Client: The target is a uracil-DNA glycosylase-like domain-containing protein from Clostridia.

Target sequence: MGETRHIVHPFAPVMDARCTVLILGSVPSVRSVEEGFYYMHPKNRFWPVIGALTGEDYAAMNFAARREALIRRGIGLYDAVYECDIMLSSDSKAKNIVPADIPALIDGTRVQRIFCNGALSYATLVKYHPSLEPMAEKLPSTSPANASYNMPRLIAAWQKICAFIQQD

Starting minibinder: MNYSFDEVKEIAEDILGEQFEDQVKDEEDYERYMKIIKKFRKSEKFYDLVEFIYENPDLDLEEMRELVEEIFEDYEEEMDEEDLN

Structure prediction before any mutation:
Amino acid sequence: MGETRHIVHPFAPVMDARCTVLILGSVPSVRSVEEGFYYMHPKNRFWPVIGALTGEDYAAMNFAARREALIRRGIGLYDAVYECDIMLSSDSKAKNIVPADIPALIDGTRVQRIFCNGALSYATLVKYHPSLEPMAEKLPSTSPANASYNMPRLIAAWQKICAFIQQD
Amino acid sequence: MNYSFDEVKEIAEDILGEQFEDQVKDEEDYERYMKIIKKFRKSEKFYDLVEFIYENPDLDLEEMRELVEEIFEDYEEEMDEEDLN
């Protein structure tokens, strides 16, 4: 029997006043919701990419340590969608979207750029918060389905964030 | 919304990526879905889908998601084991 699952974003943003960059996804995957943290599908390349850029070994860290390591570098994380319905059948997709309050999230921070992990994230951000477009940039998606980008090419494209974060 | 053709293509590809992450549970699923997605992205059906969305700027992001998911699902159902060799 097919069923609809209502998703409210189940875990806190990675963010505080130290952050200079927000990296924004679209909707957390089922695996990320189940595990309670960002980009937990084992084929998603986000953590290897960020690790290559920062020199951190995030795979060796628990989630609390990952949060602190990201924030120490000025890196915030969230998603463009706060609440939606997901069908668990062959028709699965995000419906009935309530957007995340990105303006409130970054108010009082040092965030200078919002880097959208993929074109869908960017389109979603601009649809619901058009006033944020001047500080938003698309990056190629870290999804394994993004076959146009192998790992070296993906790392090269994501290098842009390094101009805005703490190196060491 | 007015997206360029390339922007529509990128959005459609990201929608497929979301579907991939929600559908793929193990390595065998991964191999199968990656083959299907790669073939779909090169197909006339995908090009026609992107062109249709581009030519219909009144479609919103939710409608775009529905259409991409529907067309890919139809494509997936039309494939057999021989097409995936």

Consultant: Every structure and outcome I describe is a computed view of the interface, with no laboratory measurement behind it.

Client: What happens with I11Q and R41S in the binder?

Consultant: I11, in helix 1, rests against target A119, L120 and A123. R41, in helix 2, hydrogen-bonds to the target's A145 backbone and S148. The pair is predicted to destabilize the complex. Q11 keeps only A119, and S41 has no lasting contact. Glutamine probably suits that nonpolar patch poorly, while serine seems too short to reach.

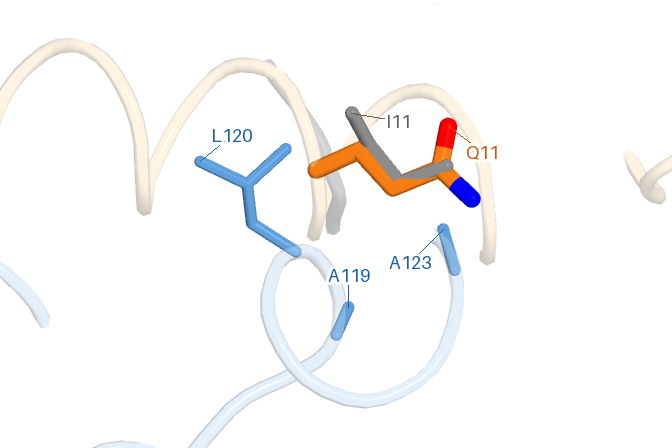
I11Q beside target A119, L120 and A123, with the old side chain gray, the new one orange and target residues blue. Each close-up shows one of several predicted models, with close polar atoms joined by dashes; the description keeps to bonds found in a majority of the models.

Client: Back on the starting design, what about D22E with M34Q?

Consultant: D22 lies against target V30 and hydrogen-bonds to its backbone, while M34 covers target P144 and A145. These mutations are predicted to destabilize the complex greatly. E22 still meets V30 but loses the bond, and Q34 only grazes P144. The extra carbon may misplace the acid, and a polar amide likely replaces methionine's packing poorly.

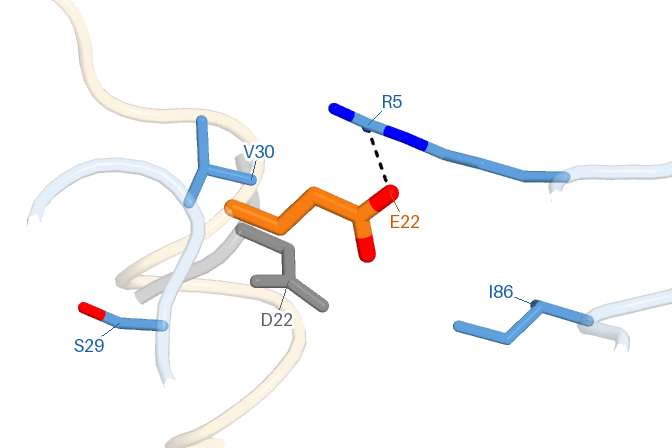
D22E with target R5, S29, V30 and I86.

Client: And E27R with E69N?

Consultant: E27 forms a salt bridge with target K43, and E69, in helix 4, leans on target K93. This variant is predicted to destabilize the complex. N69 finds a hydrogen bond to the target's S92 backbone, but R27 holds nothing consistently. Putting a positive charge near a lysine is a plausible cost.

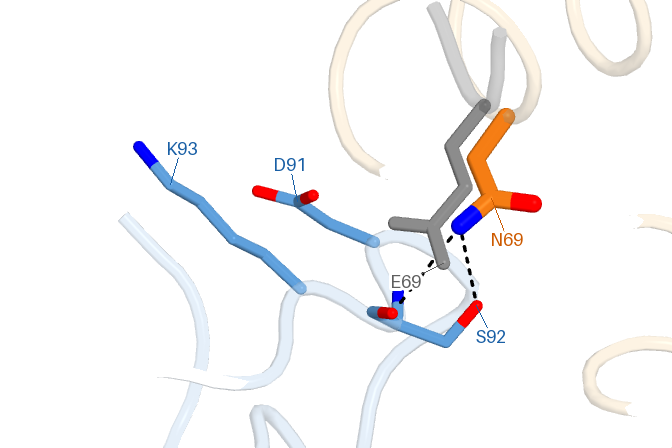
E69N with target D91, S92 and K93.

Client: Suppose we make R41A and L61A.

Consultant: R41 has its bonds to target A145 and S148, and L61 sits against target A123 and K127. The prediction is a destabilized complex. A41 loses those bonds and A61 merely brushes target L120. Binder I11 also slips off target A123, so the smaller side chains may leave this patch underfilled.

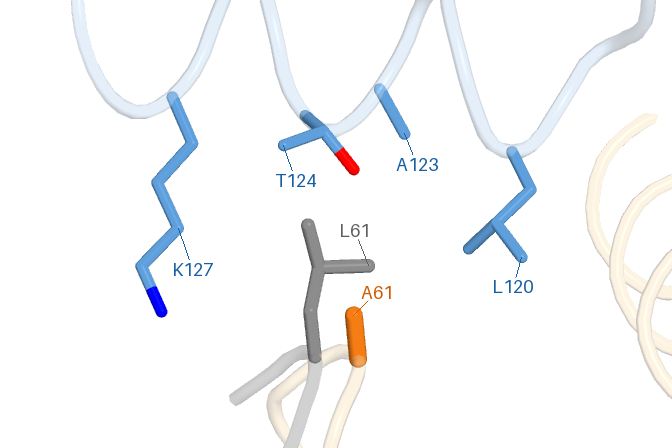
L61A with target L120, A123, T124 and K127.

Client: How do D22V and R41M fare?

Consultant: Both original residues bond to the target's backbone, D22 at V30 and R41 at A145. Replacing them is predicted to destabilize the complex. V22 settles against target V27 and I86, while M41 hardly reaches A145. Neither side chain can replace the hydrogen bonds, and the new packing apparently fails to compensate.

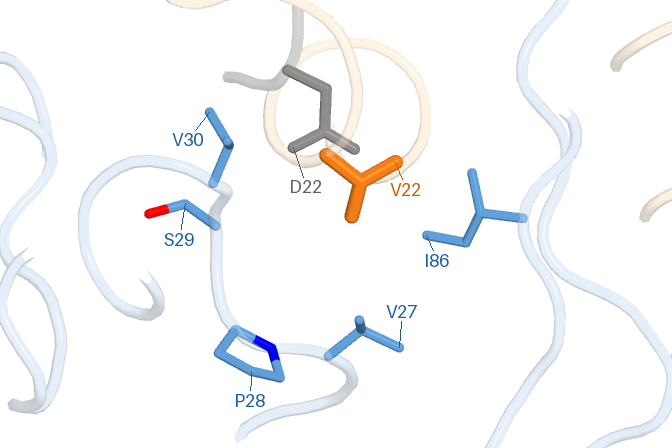
D22V with target V27, P28, S29, V30 and I86.

Client: What about E7Q with R41V?

Consultant: E7 only skims target K138, while R41 reaches target A145 and S148. Here the complex is predicted to be strongly destabilized. Q7 skims target A119 instead, and V41 has no stable partner. Every R41 replacement has lost its hydrogen bonds, though always alongside another mutation. The contacts don't explain why this loss is so large.

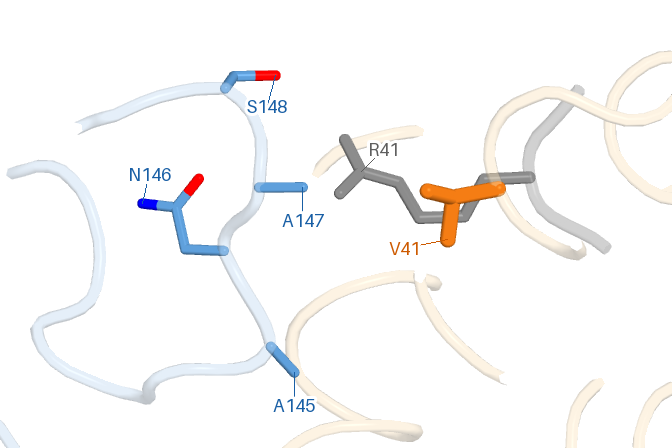
R41V with target A145, N146, A147 and S148.

Client: Next is D22N with R65M.

Consultant: D22 has its backbone bond to target V30, and R65, in helix 4, touches target A94. Together the mutations are predicted to stabilize the complex, so this becomes the working design. N22 preserves the bond and the packing, probably because asparagine matches aspartate's length. M65 lies against target K95 and L120, and binder E66 gains a bond to the K95 backbone. Removing a positive charge near that lysine may help, though neither mutation is isolated.

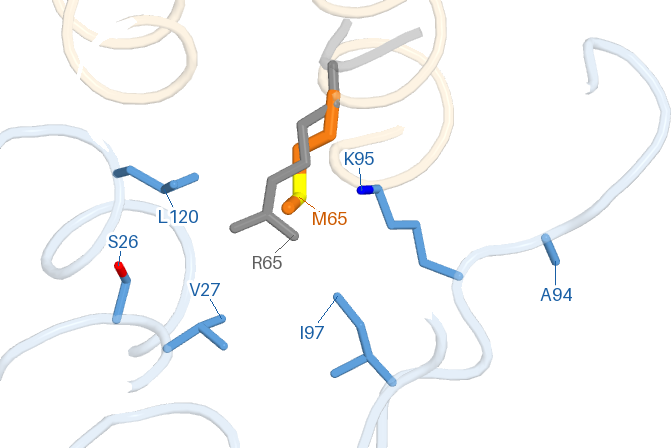
R65M with target S26, V27, A94, K95, I97 and L120.

Client: On that working design, what do E21Q and E69S do?

Consultant: E21 touches target H41 and hydrogen-bonds to target N44, and E69 now has a salt bridge with target K95. The variant is predicted to destabilize the complex sharply. Q21 keeps the same contacts, but S69 only brushes target K93, and binder E62 and M65 both leave K95. Losing the grip on that lysine is a likely cause, although the charge at 21 could also matter.

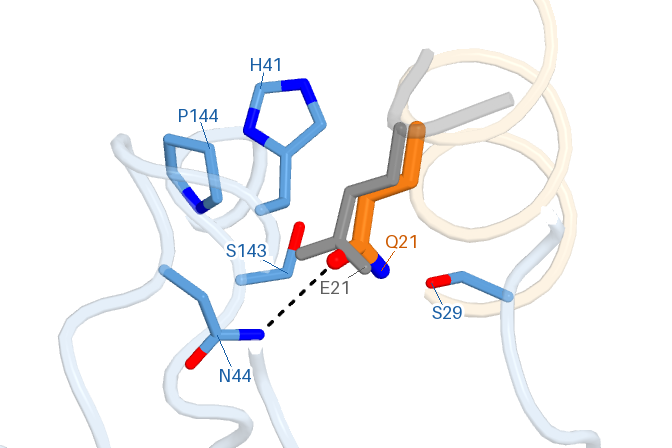
E21Q with target S29, H41, N44, S143 and P144.

Client: And F20V with M65Q?

Consultant: F20 rests on target P144, and M65 on target K95 and L120. Predicted stability is essentially unchanged, and the working design stays. V20 loses contact, while Q65 keeps both partners, suggesting that a flexible, uncharged chain is enough there. Binder E21 trades target H41 and N44 for bonds to target V30 and S143, which may offset the losses.

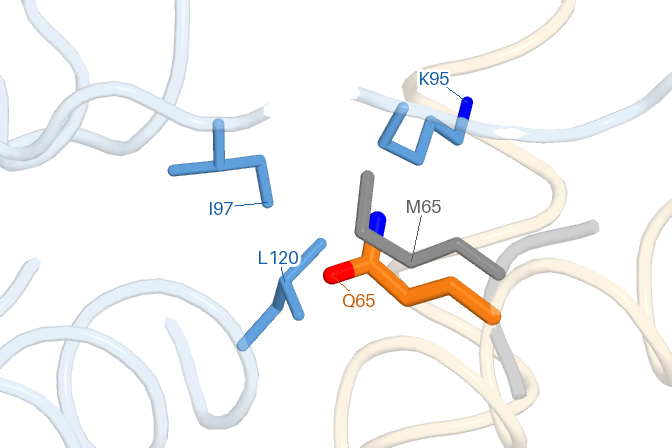
M65Q with target K95, I97 and L120.

Client: What if we try N22F and E70R?

Consultant: N22 bonds to the backbone of target V30, while E70 has no regular partner. A large destabilization of the complex is predicted. F22 nestles among target I7, V30 and I86 without that bond, and R70 just reaches target S90 and S92. Binder M65 loses target L120, and E66 loses its bond to target K95. The bulky ring or the reversed charge may disturb how helix 4 sits.

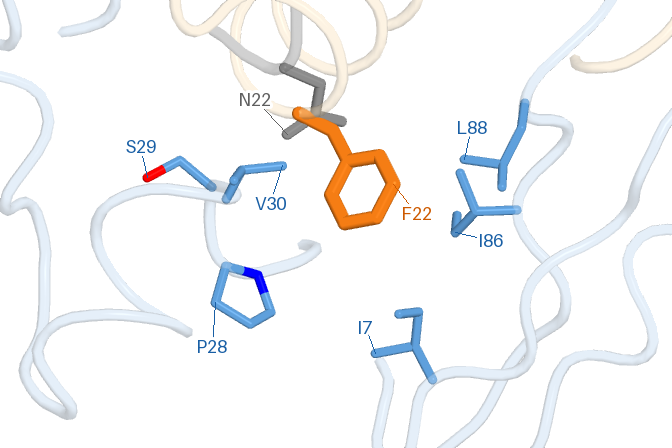
N22F with target I7, P28, S29, V30, I86 and L88.

Client: How about M1Q and M34Y?

Consultant: M1 lies against target K127, and M34 against target A145. This pair is predicted to destabilize the complex severely. Q1 keeps only a faint touch, and Y34 shifts onto target P144. Binder E27 also loses its salt bridge to target K43. A rigid ring may fit this loop less well than flexible methionine.

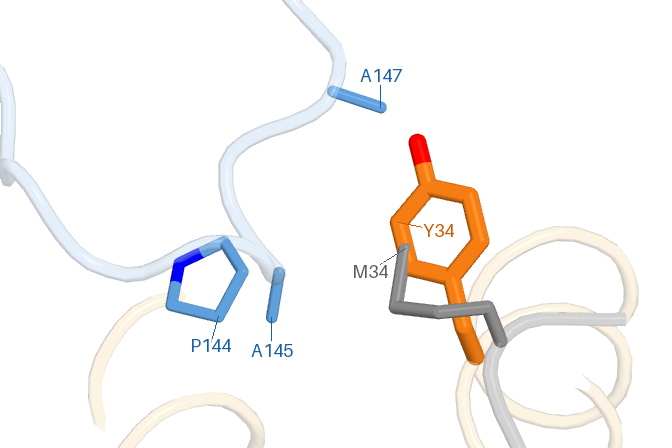
M34Y with target P144, A145 and A147.

Client: What comes of E21R with E66K?

Consultant: E21 engages target H41 and N44. E66 runs along target K93, A94 and K95, bonding to the K95 backbone. Reversing both charges is predicted to destabilize the complex heavily. R21 turns toward target S29 and the V27 backbone, and K66 scarcely meets K93. The target's lysines probably repel the new one.

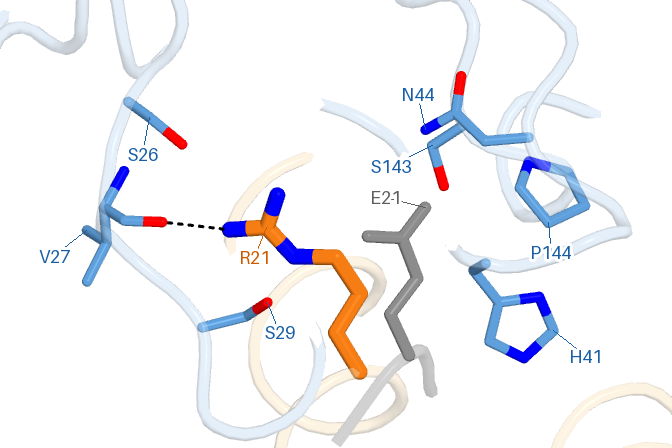
E21R with target S26, V27, S29, H41, N44, S143 and P144.

Client: And I15V with E73L?

Consultant: I15 sits against target L120, while E73 only grazes target S89. These mutations are predicted to stabilize the complex, and both join the working design. V15 draws back from L120, but L73 spreads across target M87, L88, S89 and S90. Binder Q19 also gains a bond to the M87 backbone. Leucine covering this partly nonpolar stretch is the likelier benefit, though valine may contribute.

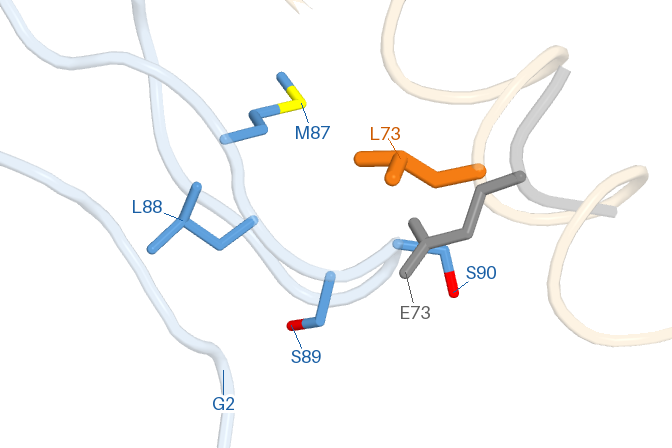
E73L with target G2, M87, L88, S89 and S90.

Client: From there, what about I11T and L73I?

Consultant: I11 contacts target A119 and A123, and L73 covers target M87 through S90. The complex is predicted to be greatly destabilized, and the binder shifts position. T11 only skims target A119 and K138, I73 moves to target D91, and binder D14 loses its bond to the target's L120 backbone. Threonine may be too small and polar, and isoleucine's branch near the backbone may prevent leucine's fit.

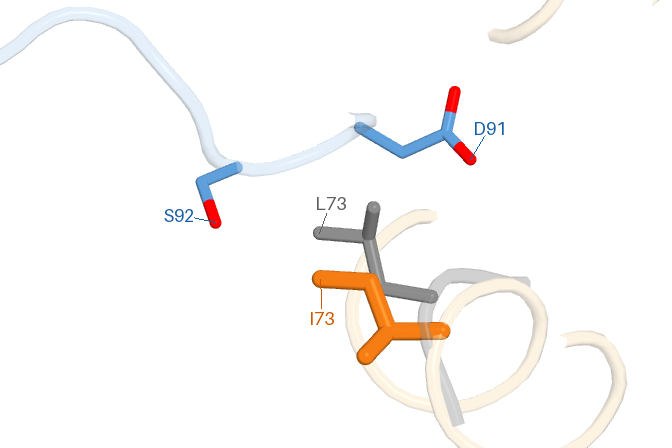
L73I with target D91 and S92, the old binder overlaid on the new pose.

Client: What do E21L and M65F give?

Consultant: E21 touches target S29 and H41 and bonds to target N44. M65 fits among target K95, I97 and L120. The variant is predicted to destabilize the complex substantially. L21 moves to target A145, and F65 retains only L120. Leucine cannot make the polar bond, and the ring probably cannot follow the surface as methionine or glutamine does.

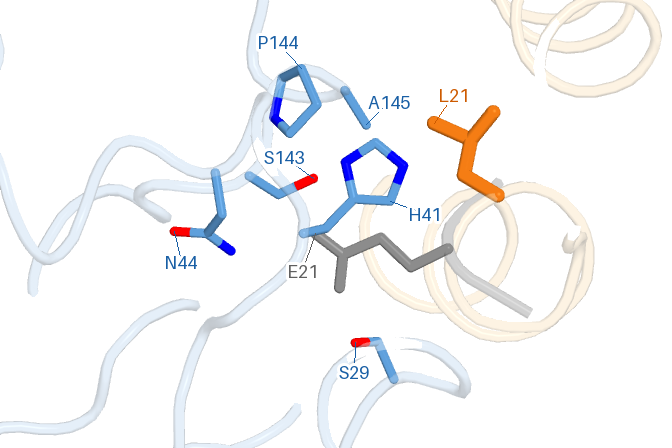
E21L with target S29, H41, N44, S143, P144 and A145.

Client: And V15Q with G17L?

Consultant: Both helix 1 residues make only glancing contact, V15 with target L120 and G17 with target S143 and A145. Enlarging them is predicted to destabilize the complex considerably. Q15 now presses on L120, and L17 on target A145 and N146, but binder Y3, E18 and F20 lose target A123, V27 and H41, respectively. The added bulk may push the helix out of place.

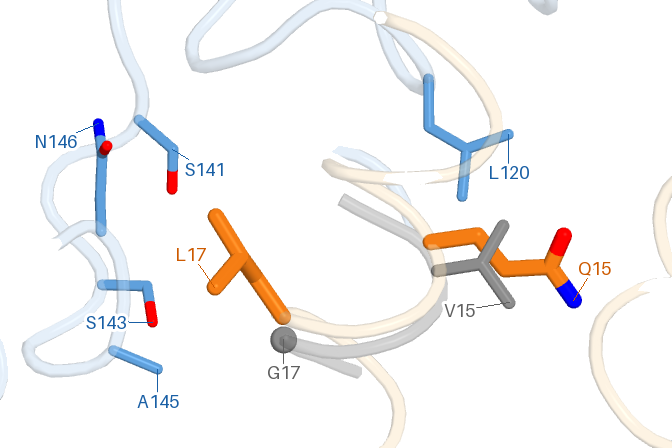
G17L and V15Q with target L120, S141, S143, A145 and N146.

Client: Which design is best overall?

Consultant: The one carrying I15V, D22N, R65M and E73L. It is predicted to form a far more stable complex than the start, with a confidently modelled interface.

Final sequence: MNYSFDEVKEIAEDVLGEQFENQVKDEEDYERYMKIIKKFRKSEKFYDLVEFIYENPDLDLEEMMELVEEIFLDYEEEMDEEDLN

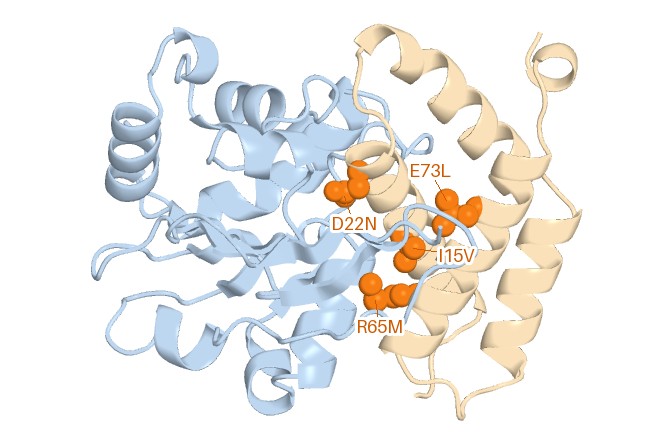
The final complex, with the target pale blue, the binder pale orange and side chains that differ from the start as orange spheres.

Client: So what does this target want from a binder?

Consultant: Mutations always came in pairs, so preferences at single positions are inferences. The predictions favor nonpolar I11 and L61 against the target helix around A123, with D14 bonding to the target backbone at A119 and L120. They favor leucine at 73 over target M87 through S90, and a flexible, uncharged chain at 65 between target K95 and L120. Methionine at 34 and a long hydrogen-bond donor, R41, suit the loop around target A145.

Among the polar positions, they favor a short side chain at 22 that bonds to the target's V30 backbone, glutamate at 21 near target H41 and N44, and acids at 66 and 69 beside target K95. They disfavor positive charges facing the target's lysines, smaller or polar residues at 11, added bulk at 15 and 17, and aromatic rings at 22, 34 and 65, even where these bring new contacts.